Nanobody designs against Alistipes methenyltetrahydrofolate cyclohydrolase

The nanobody covered a mostly helical, largely hydrophobic surface of methenyltetrahydrofolate cyclohydrolase from Alistipes sp., with charged and polar residues around its edges. All structures and all shifts in binding described here were computed, and none was checked by experiment.

Target sequence, possibly a single domain: MPKSTDAEKVLRTEAIQAATQYATEVPLRTMRVAYSAFDLLEAMAKDGNPNSLSDAGVGALAIRSAVYGAYMNVLINSADLKDLILAGNLTAEAQAIFEKTKEREISITDSIFKILKSRR

Starting nanobody (VHH): QVQLQESGGGLVQPGGSLRLSCAASGRTISDVFMSWFRQAPGKEREFVAVAIWIVDITFYADSVQGRFTVSRDDAKNTVYLQMNSLKPEDTAVYYCAIYDAGPGGPSYRYWGQGTQVTVSS

The two are predicted to dock like this:
């Protein structure tokens, strides 16, 4: 049987790892929610209204900022996970959202600038 | 189980103000996209406003821009629509809704029962 001290070390390590997993998953959920806002922004921007276009552009930049900050927190916290498969799965999802966010932000803002620059 | 309950509607004179409330349960309002819609008699439901709280952005329909403001109280899990300078054209049943992901893509999946706003000249 393991000694009481050994059992205490195992329980402490498990508690720290559970907390680290939670600390990684919270910003990952932020990334998912923020990314989903692009669909709403694109729907609003289809209206073509100048007032809505600038709001959509600001929104796209804000989504990118929120995703980038949350991605940094995913990377920071996941580095402390001992379960490398779990860490790999979490960071792979985060990286996919991060890359898609760059593409969608640029697509939206480029589209808006083309419209705004063509107005006289 | 997600539920939305609107309140605060009523009868008001042109130029007056009302504040509508949308109390949510089953979901935290800061985690979702809350929208207001309205439907006048014999007309299709139309968009009024949407709040994207996670990035602190709100969009308004042109017909209400500058007159209506969306806000929230996270402690009460409640979203508000402050309606100022009301016009007879604002007469409608007002609905709150949650835009969410799900089967078939993102859509407005949860709706309240509505609250009547009447602006009489």

Numbering ran sequentially along each chain, without an antibody scheme. Each design made swaps in the reference, the best binder up to that point, and was compared with it.

Design 1. The flag on tryptophan in place of Ile54 was a large predicted affinity loss. This CDR2 isoleucine had nestled against target Thr30, Val33 and Ala34, whereas the variant could not be placed reliably. The indole was probably too bulky to lie so close to the helix.

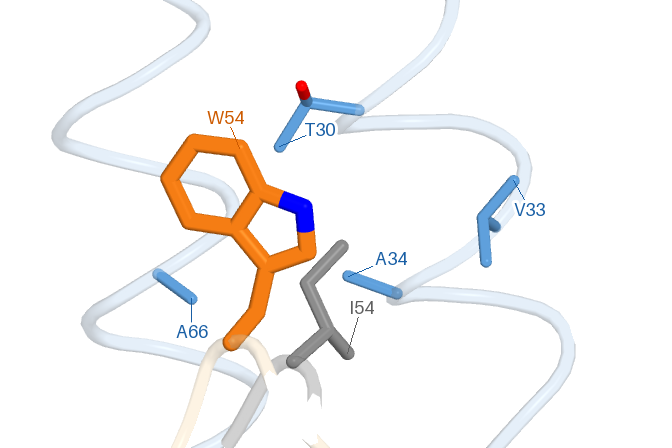
Tryptophan in place of Ile54 near target Thr30, Val33, Ala34 and Ala66, with the old side chain gray, the new one orange and target residues blue. Dashes in these pictures mark polar contacts in a single prediction; some don't hold up in repeat predictions, and the text doesn't count them.

Design 2. In the computational screen, tyrosine in place of Gly104 was predicted to leave binding about unchanged. Neither residue at this CDR3 position made lasting contact with the target, so the ring apparently had nothing to engage. Glycine stayed.

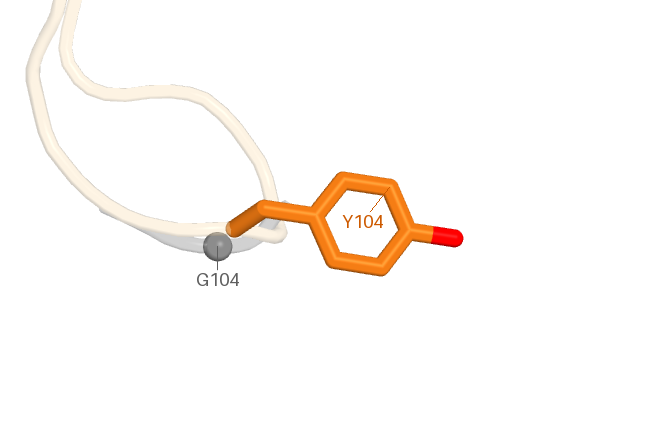
Tyrosine in place of Gly104, with no target residue near enough to draw.

Design 3. Glycine in place of Ala101 was annotated as strongly affinity-enhancing in the predictions, and this design became the reference. The CDR3 position had no steady target contact before or after. Elsewhere, binder Phe59 gained target Ser52 and binder Ile52 lost target Ala37, which hardly explained so large an effect. Glycine may have let the loop adopt a more favorable backbone shape.

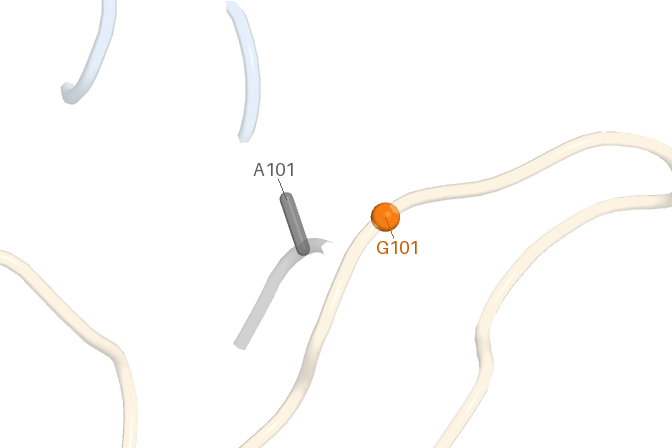
Glycine in place of Ala101, with no target residue near enough to draw.

Design 4. Compared with the reference, the binder carrying leucine in place of Phe33 showed a predicted loss of affinity. The CDR1 ring had rested on target Val33, Ala37 and Leu40; leucine kept Val33 and Ala37 and added Ser36, but missed Leu40. Binder Ile52 also traded target Leu40 for Ala37, while binder Phe59 lost target Ser52 and Pro106 lost target Asp39. Poorer coverage of Leu40 was a plausible cause.

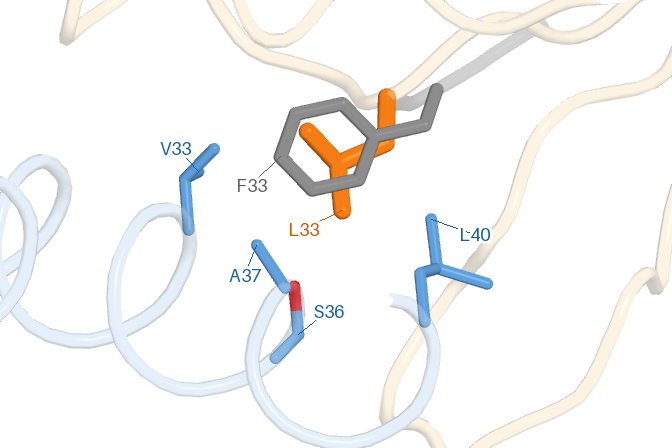
Leucine in place of Phe33, with target Val33, Ser36, Ala37 and Leu40.

Design 5. Carrying leucine in place of Asp31, the binder formed a far weaker predicted interaction than the reference, with no dependable binding position. This CDR1 aspartate only grazed target Arg29 and Val33 in the reference, though it had formed a salt bridge with Arg29 in the starting design. Its negative charge may have mattered more than that light contact suggested.

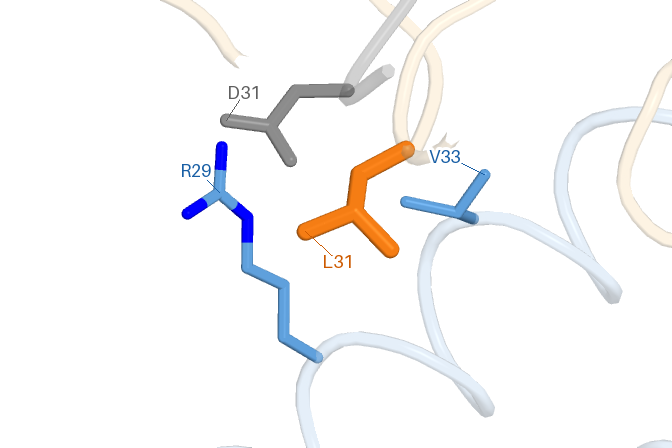
Leucine in place of Asp31, with target Arg29 and Val33.

Design 6. With threonine in place of Ser30, leucine in place of Ile52 and valine in place of Phe59, the binder was expected to bind far worse. In CDR1, Thr30 newly brushed target Arg29. In CDR2, Leu52 kept target Leu40 and Leu41 and added Ala37. Phe59 had spanned target Leu41, Met44, Ser52, Asp55 and Ala56, of which valine reached only Met44. Losing the ring was the likeliest cause, although the swaps were not separated.

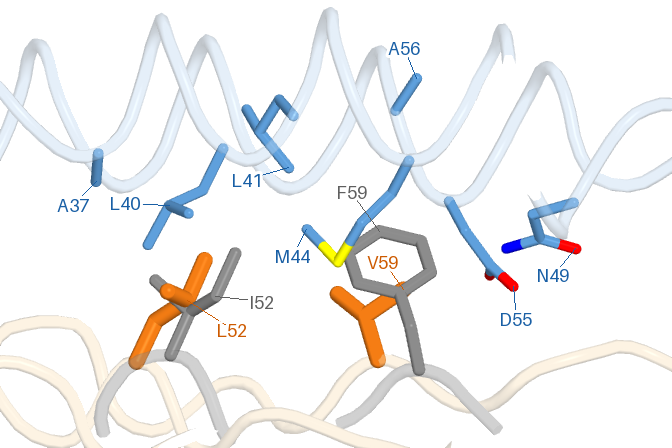
Valine in place of Phe59 and leucine in place of Ile52, with target residues including Leu40, Leu41, Met44 and Asp55.

Design 7. Glycine in place of Pro106 was flagged for a predicted affinity gain and joined the reference. The CDR3 proline had leaned on target Asp39, whereas glycine hydrogen-bonded to it through the backbone. Proline lacks a backbone NH, so the swap plausibly supplied a donor for the carboxylate. Framework Asp62 also settled against target Asn49.

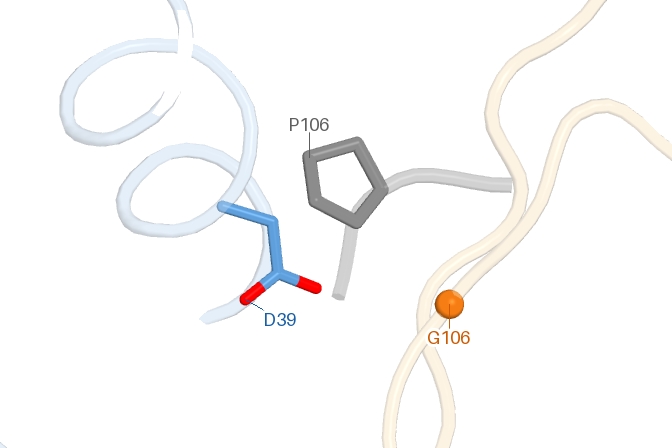
Glycine in place of Pro106 beside target Asp39, with the old binder laid onto the new pose.

Design 8. In the screen, tyrosine in place of Ser30, valine in place of Ile57 and aspartate in place of Tyr99 were together predicted to weaken binding greatly. Ser30 had skimmed target Val33, Ile57 in CDR2 had touched target Asp55, and Tyr99 in CDR3 had hydrogen-bonded to target Asp39 while lying against it and Leu40. The variant found no convincing position, and no single swap could be blamed.

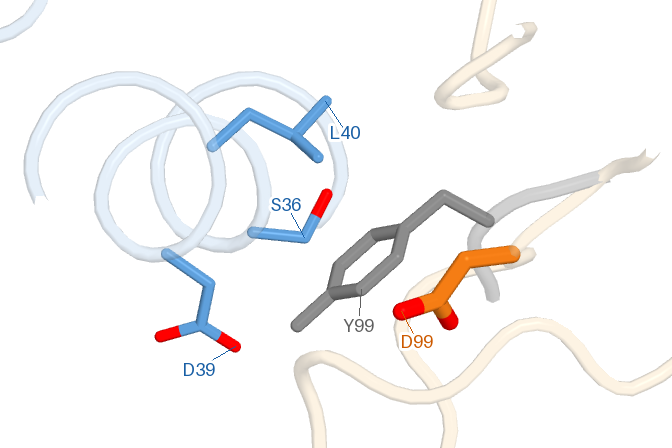
Aspartate in place of Tyr99 near target Ser36, Asp39 and Leu40, with the variant laid onto the earlier design's pose.

Design 9. Glutamate in place of Tyr99, tyrosine in place of Gly104 and tryptophan in place of Arg109, all in CDR3, were jointly annotated as roughly affinity-preserving in the predictions. The binder shifted. Glu99 lost the hydrogen bond to target Asp39 and lay against Ser36 and the like-charged Asp39. Position 104, previously unengaged, met target Ala92, Glu93 and Ala96, with backbone hydrogen bonds to Glu93 and Lys100. Trp109 newly reached target Leu40, and binder Pro103 reached target Arg32. Gains and losses seemed to cancel, and the reference stood.

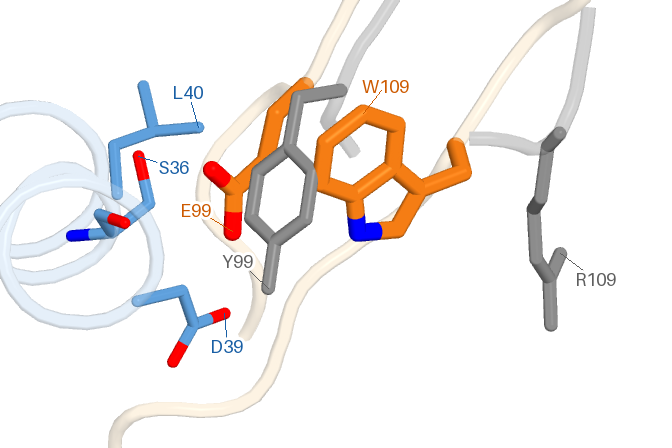
Glutamate in place of Tyr99 and tryptophan in place of Arg109, with target Ser36, Asp39 and Leu40.

Design 10. Relative to the reference, which now included Gly101 and Gly106, tyrosine in place of Gly104 showed essentially no change in predicted affinity. It again made no lasting target contact, so its reach in design 9 apparently depended on the accompanying swaps.

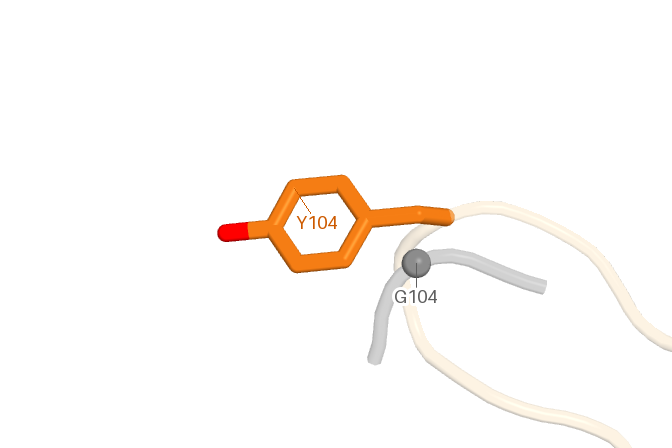
Tyrosine in place of Gly104, with no target residue within drawing range.

Design 11. Carrying leucine in place of Phe59, the binder had a weaker predicted interaction than the reference. Like valine earlier, leucine held only target Met44, giving up Leu41, Ser52, Asp55 and Ala56. New contacts from binder Ile52, Ile54 and Ile57, to target Ala37, Thr30 and Gly59 respectively, did not compensate. This patch seemed to need a broad ring.

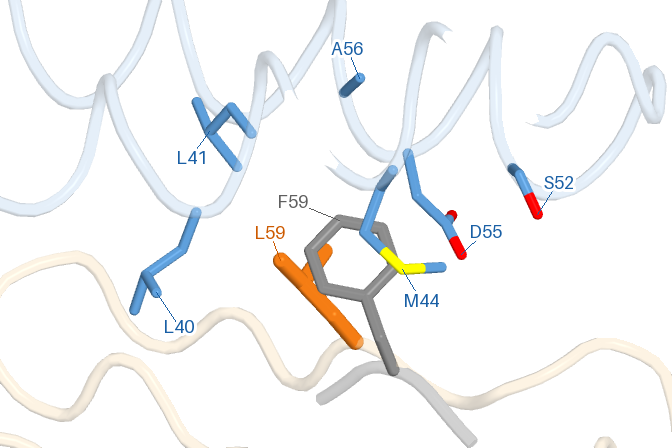
Leucine in place of Phe59, with target residues including Leu41, Met44, Ser52, Asp55 and Ala56.

Design 12. With only glutamate in place of Tyr99, the binder was expected to bind worse. It shifted, and glutamate merely brushed target Val33 and Ser36, losing tyrosine's hold on Asp39 and Leu40. Binder Ile52 left target Leu40 and Leu41, and framework Phe47 moved from target Met44 to Leu40, which binder Val50 also reached. The backbone of Gly104 hydrogen-bonded to target Glu93, but this apparently fell short of replacing the lost contacts.

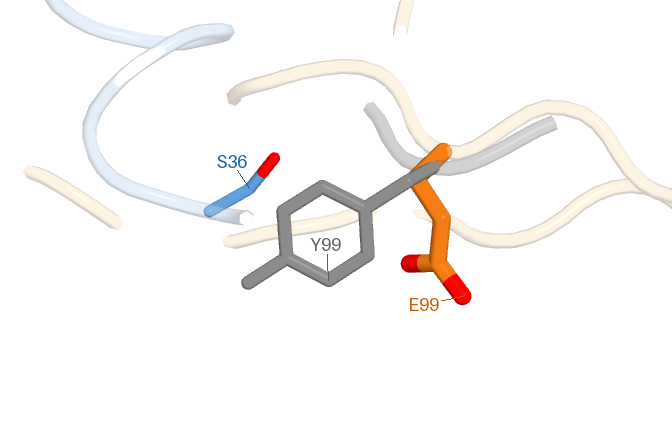
Glutamate in place of Tyr99 beside target Ser36, with the old binder laid onto the new pose.

Design 13. The flag on tryptophan in place of Val55 was a large predicted affinity loss. The CDR2 valine had fitted against target Ala62 and Ile63, and the variant had no trustworthy placement. The site probably lacked room for an indole.

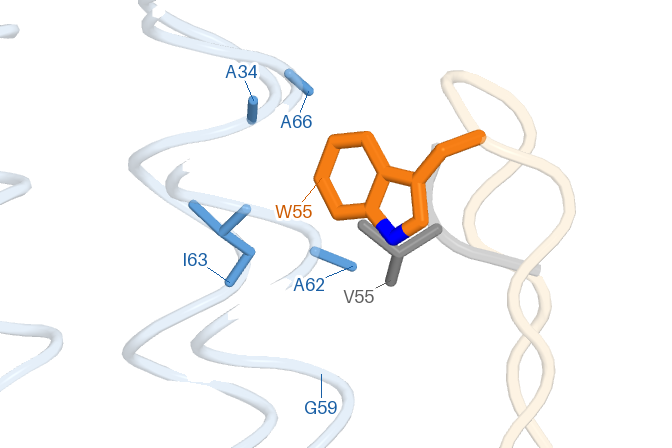
Tryptophan in place of Val55, with target Ala34, Gly59, Ala62, Ile63 and Ala66.

Design 14. In the screen, tryptophan in place of Tyr99 was predicted to weaken binding. It still lay against target Asp39 and Leu40, and binder Ile54 gained target Thr30, but the hydrogen bond to Asp39 disappeared. In this pose, tyrosine's hydroxyl seemed to add something that aromatic bulk could not.

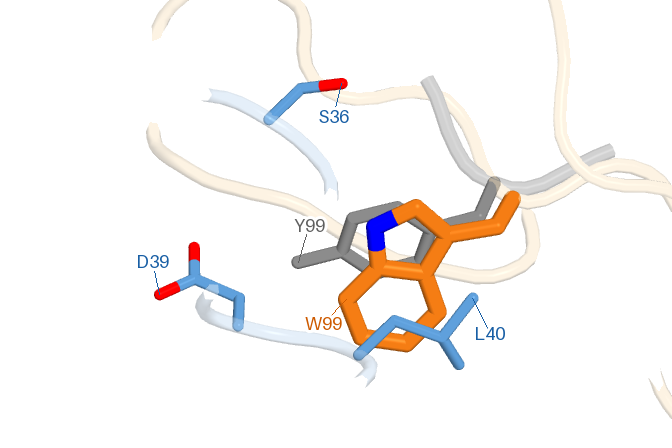
Tryptophan in place of Tyr99, with target Ser36, Asp39 and Leu40.

Design 15. Asparagine in place of Val55 was annotated as strongly affinity-lowering in the predictions. Valine's contacts with target Ala62 and Ile63 gave way to an uncertain placement. Asparagine is close to valine in size but polar, so with design 13 this suggested a site needing something both small and hydrophobic.

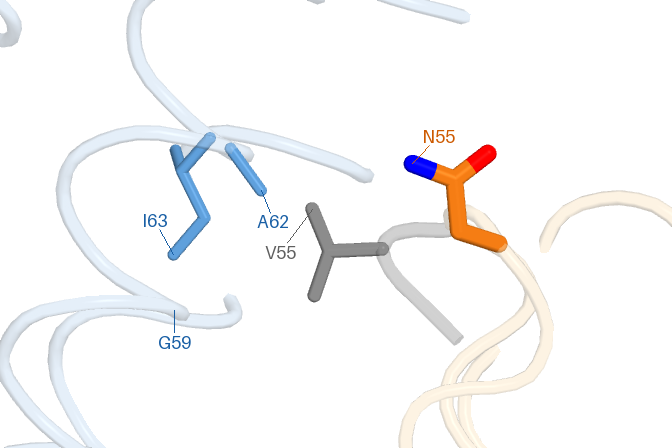
Asparagine in place of Val55, with target Gly59, Ala62 and Ile63.

Design 16. Compared with the reference, the binder carrying tryptophan in place of Phe33 showed a large predicted loss of affinity. Phenylalanine had covered target Val33, Ser36, Ala37 and Leu40, while the variant could not be positioned with confidence. The larger ring probably crowded the helix.

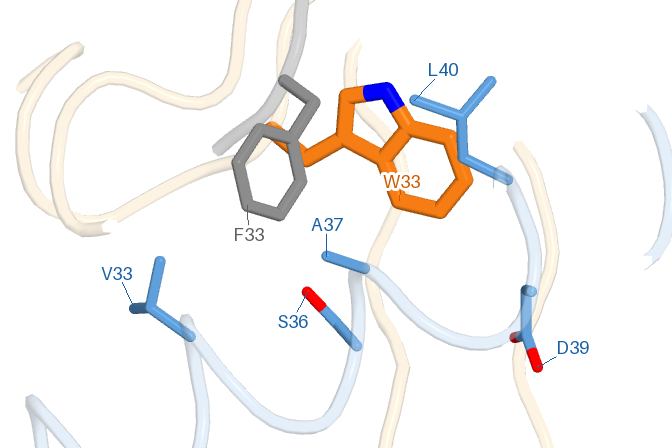
Tryptophan in place of Phe33, with target Val33, Ser36, Ala37, Asp39 and Leu40.

Design 17. Carrying asparagine in place of Phe33, arginine in place of Tyr99 and proline in place of Gly105, the binder formed a far weaker predicted interaction, with no reliable placement. The swaps removed both rings beside target Leu40 and may have stiffened CDR3 where Gly105 had grazed target Asp39. Arginine could in principle have paired with Asp39, but its own effect was not isolated.

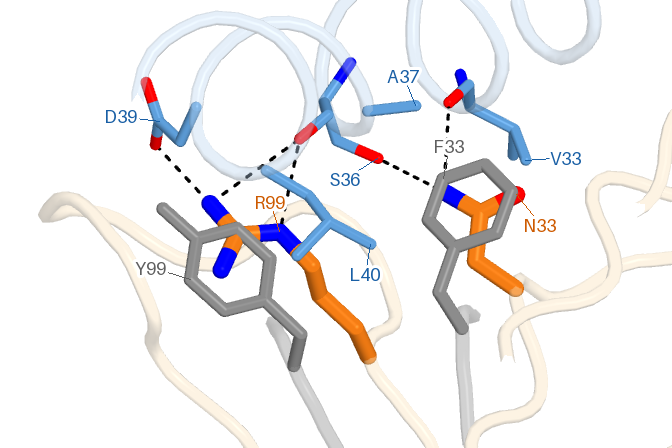
Asparagine in place of Phe33 and arginine in place of Tyr99, with target residues including Ser36, Asp39 and Leu40.

Design 18. With asparagine in place of Phe33, glutamate in place of Tyr99 and tyrosine in place of Gly104, the binder was expected to bind better, and it became the reference. In a shifted pose, Asn33 kept phenylalanine's contacts with target Ala37 and Leu40 while hydrogen-bonding to Ser36 and the Val33 backbone. Glu99 lay against target Ser36 and Leu40, near the like-charged Asp39 and without tyrosine's hydrogen bond. Tyr104 engaged target Ala92, Glu93, Ala96 and Lys100 as in design 9. Elsewhere, binder Val50 took over target Leu40 from Ile52, among other rearrangements. Glu99 alone had been unfavorable, Tyr104 alone neutral and Asn33 never tried alone, so the gain was credited only to the combination.

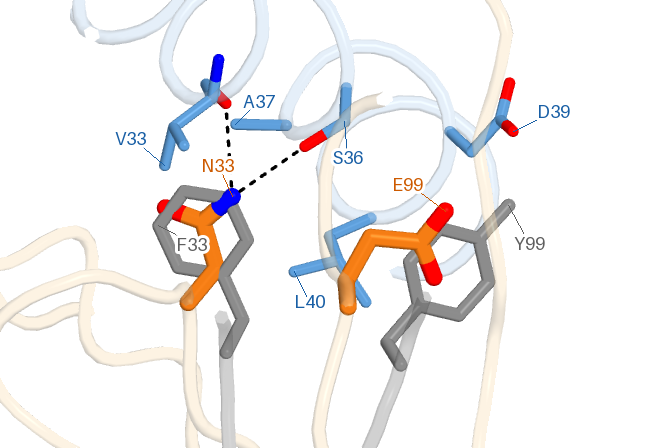
Asparagine in place of Phe33 and glutamate in place of Tyr99, with target Val33, Ser36, Ala37, Asp39 and Leu40.

Design 18 was the best overall, carrying Asn33, Glu99, Gly101, Tyr104 and Gly106. Its interface was modelled with confidence, and its predicted binding was far better than that of the starting nanobody.

Final sequence: QVQLQESGGGLVQPGGSLRLSCAASGRTISDVNMSWFRQAPGKEREFVAVAIWIVDITFYADSVQGRFTVSRDDAKNTVYLQMNSLKPEDTAVYYCAIEDGGPYGGSYRYWGQGTQVTVSS

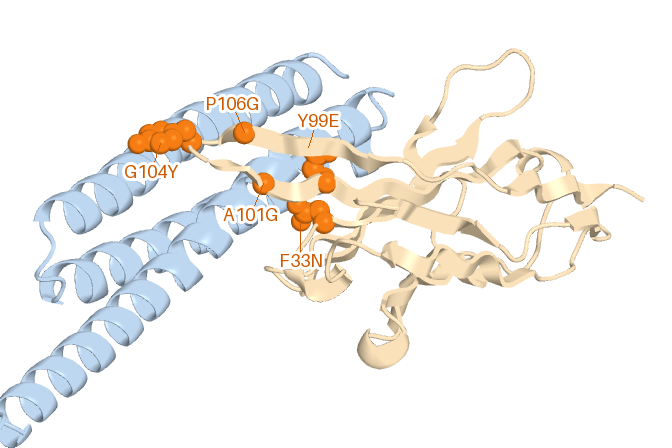
The whole final complex, with the target pale blue, the binder pale orange and side chains that differ from the start as orange spheres.

For this target, the predictions favored a hydrophobic CDR2: compact Ile54 against target Thr30, Val33 and Ala34, small nonpolar Val55 against target Ala62, and aromatic Phe59 across target Leu41, Met44 and Asp55. They also favored keeping binder Asp31 and using glycine at CDR3 positions 101 and 106. Target Leu40 stayed covered in each successive reference, and target Asp39 had a hydrogen-bond partner in the later ones, finally binder Ser107.

Binder Phe33 and Tyr99 outperformed every single swap tried at those positions. The predictions preferred Asn33 and Glu99 only as a set with Tyr104, which extended the interface to the target helix bearing Ala92, Glu93, Ala96 and Lys100. They disfavored tryptophan at binder positions 33, 54, 55 and 99, leucine at 31 or 33, a polar amide at 55, and smaller aliphatic side chains at 59.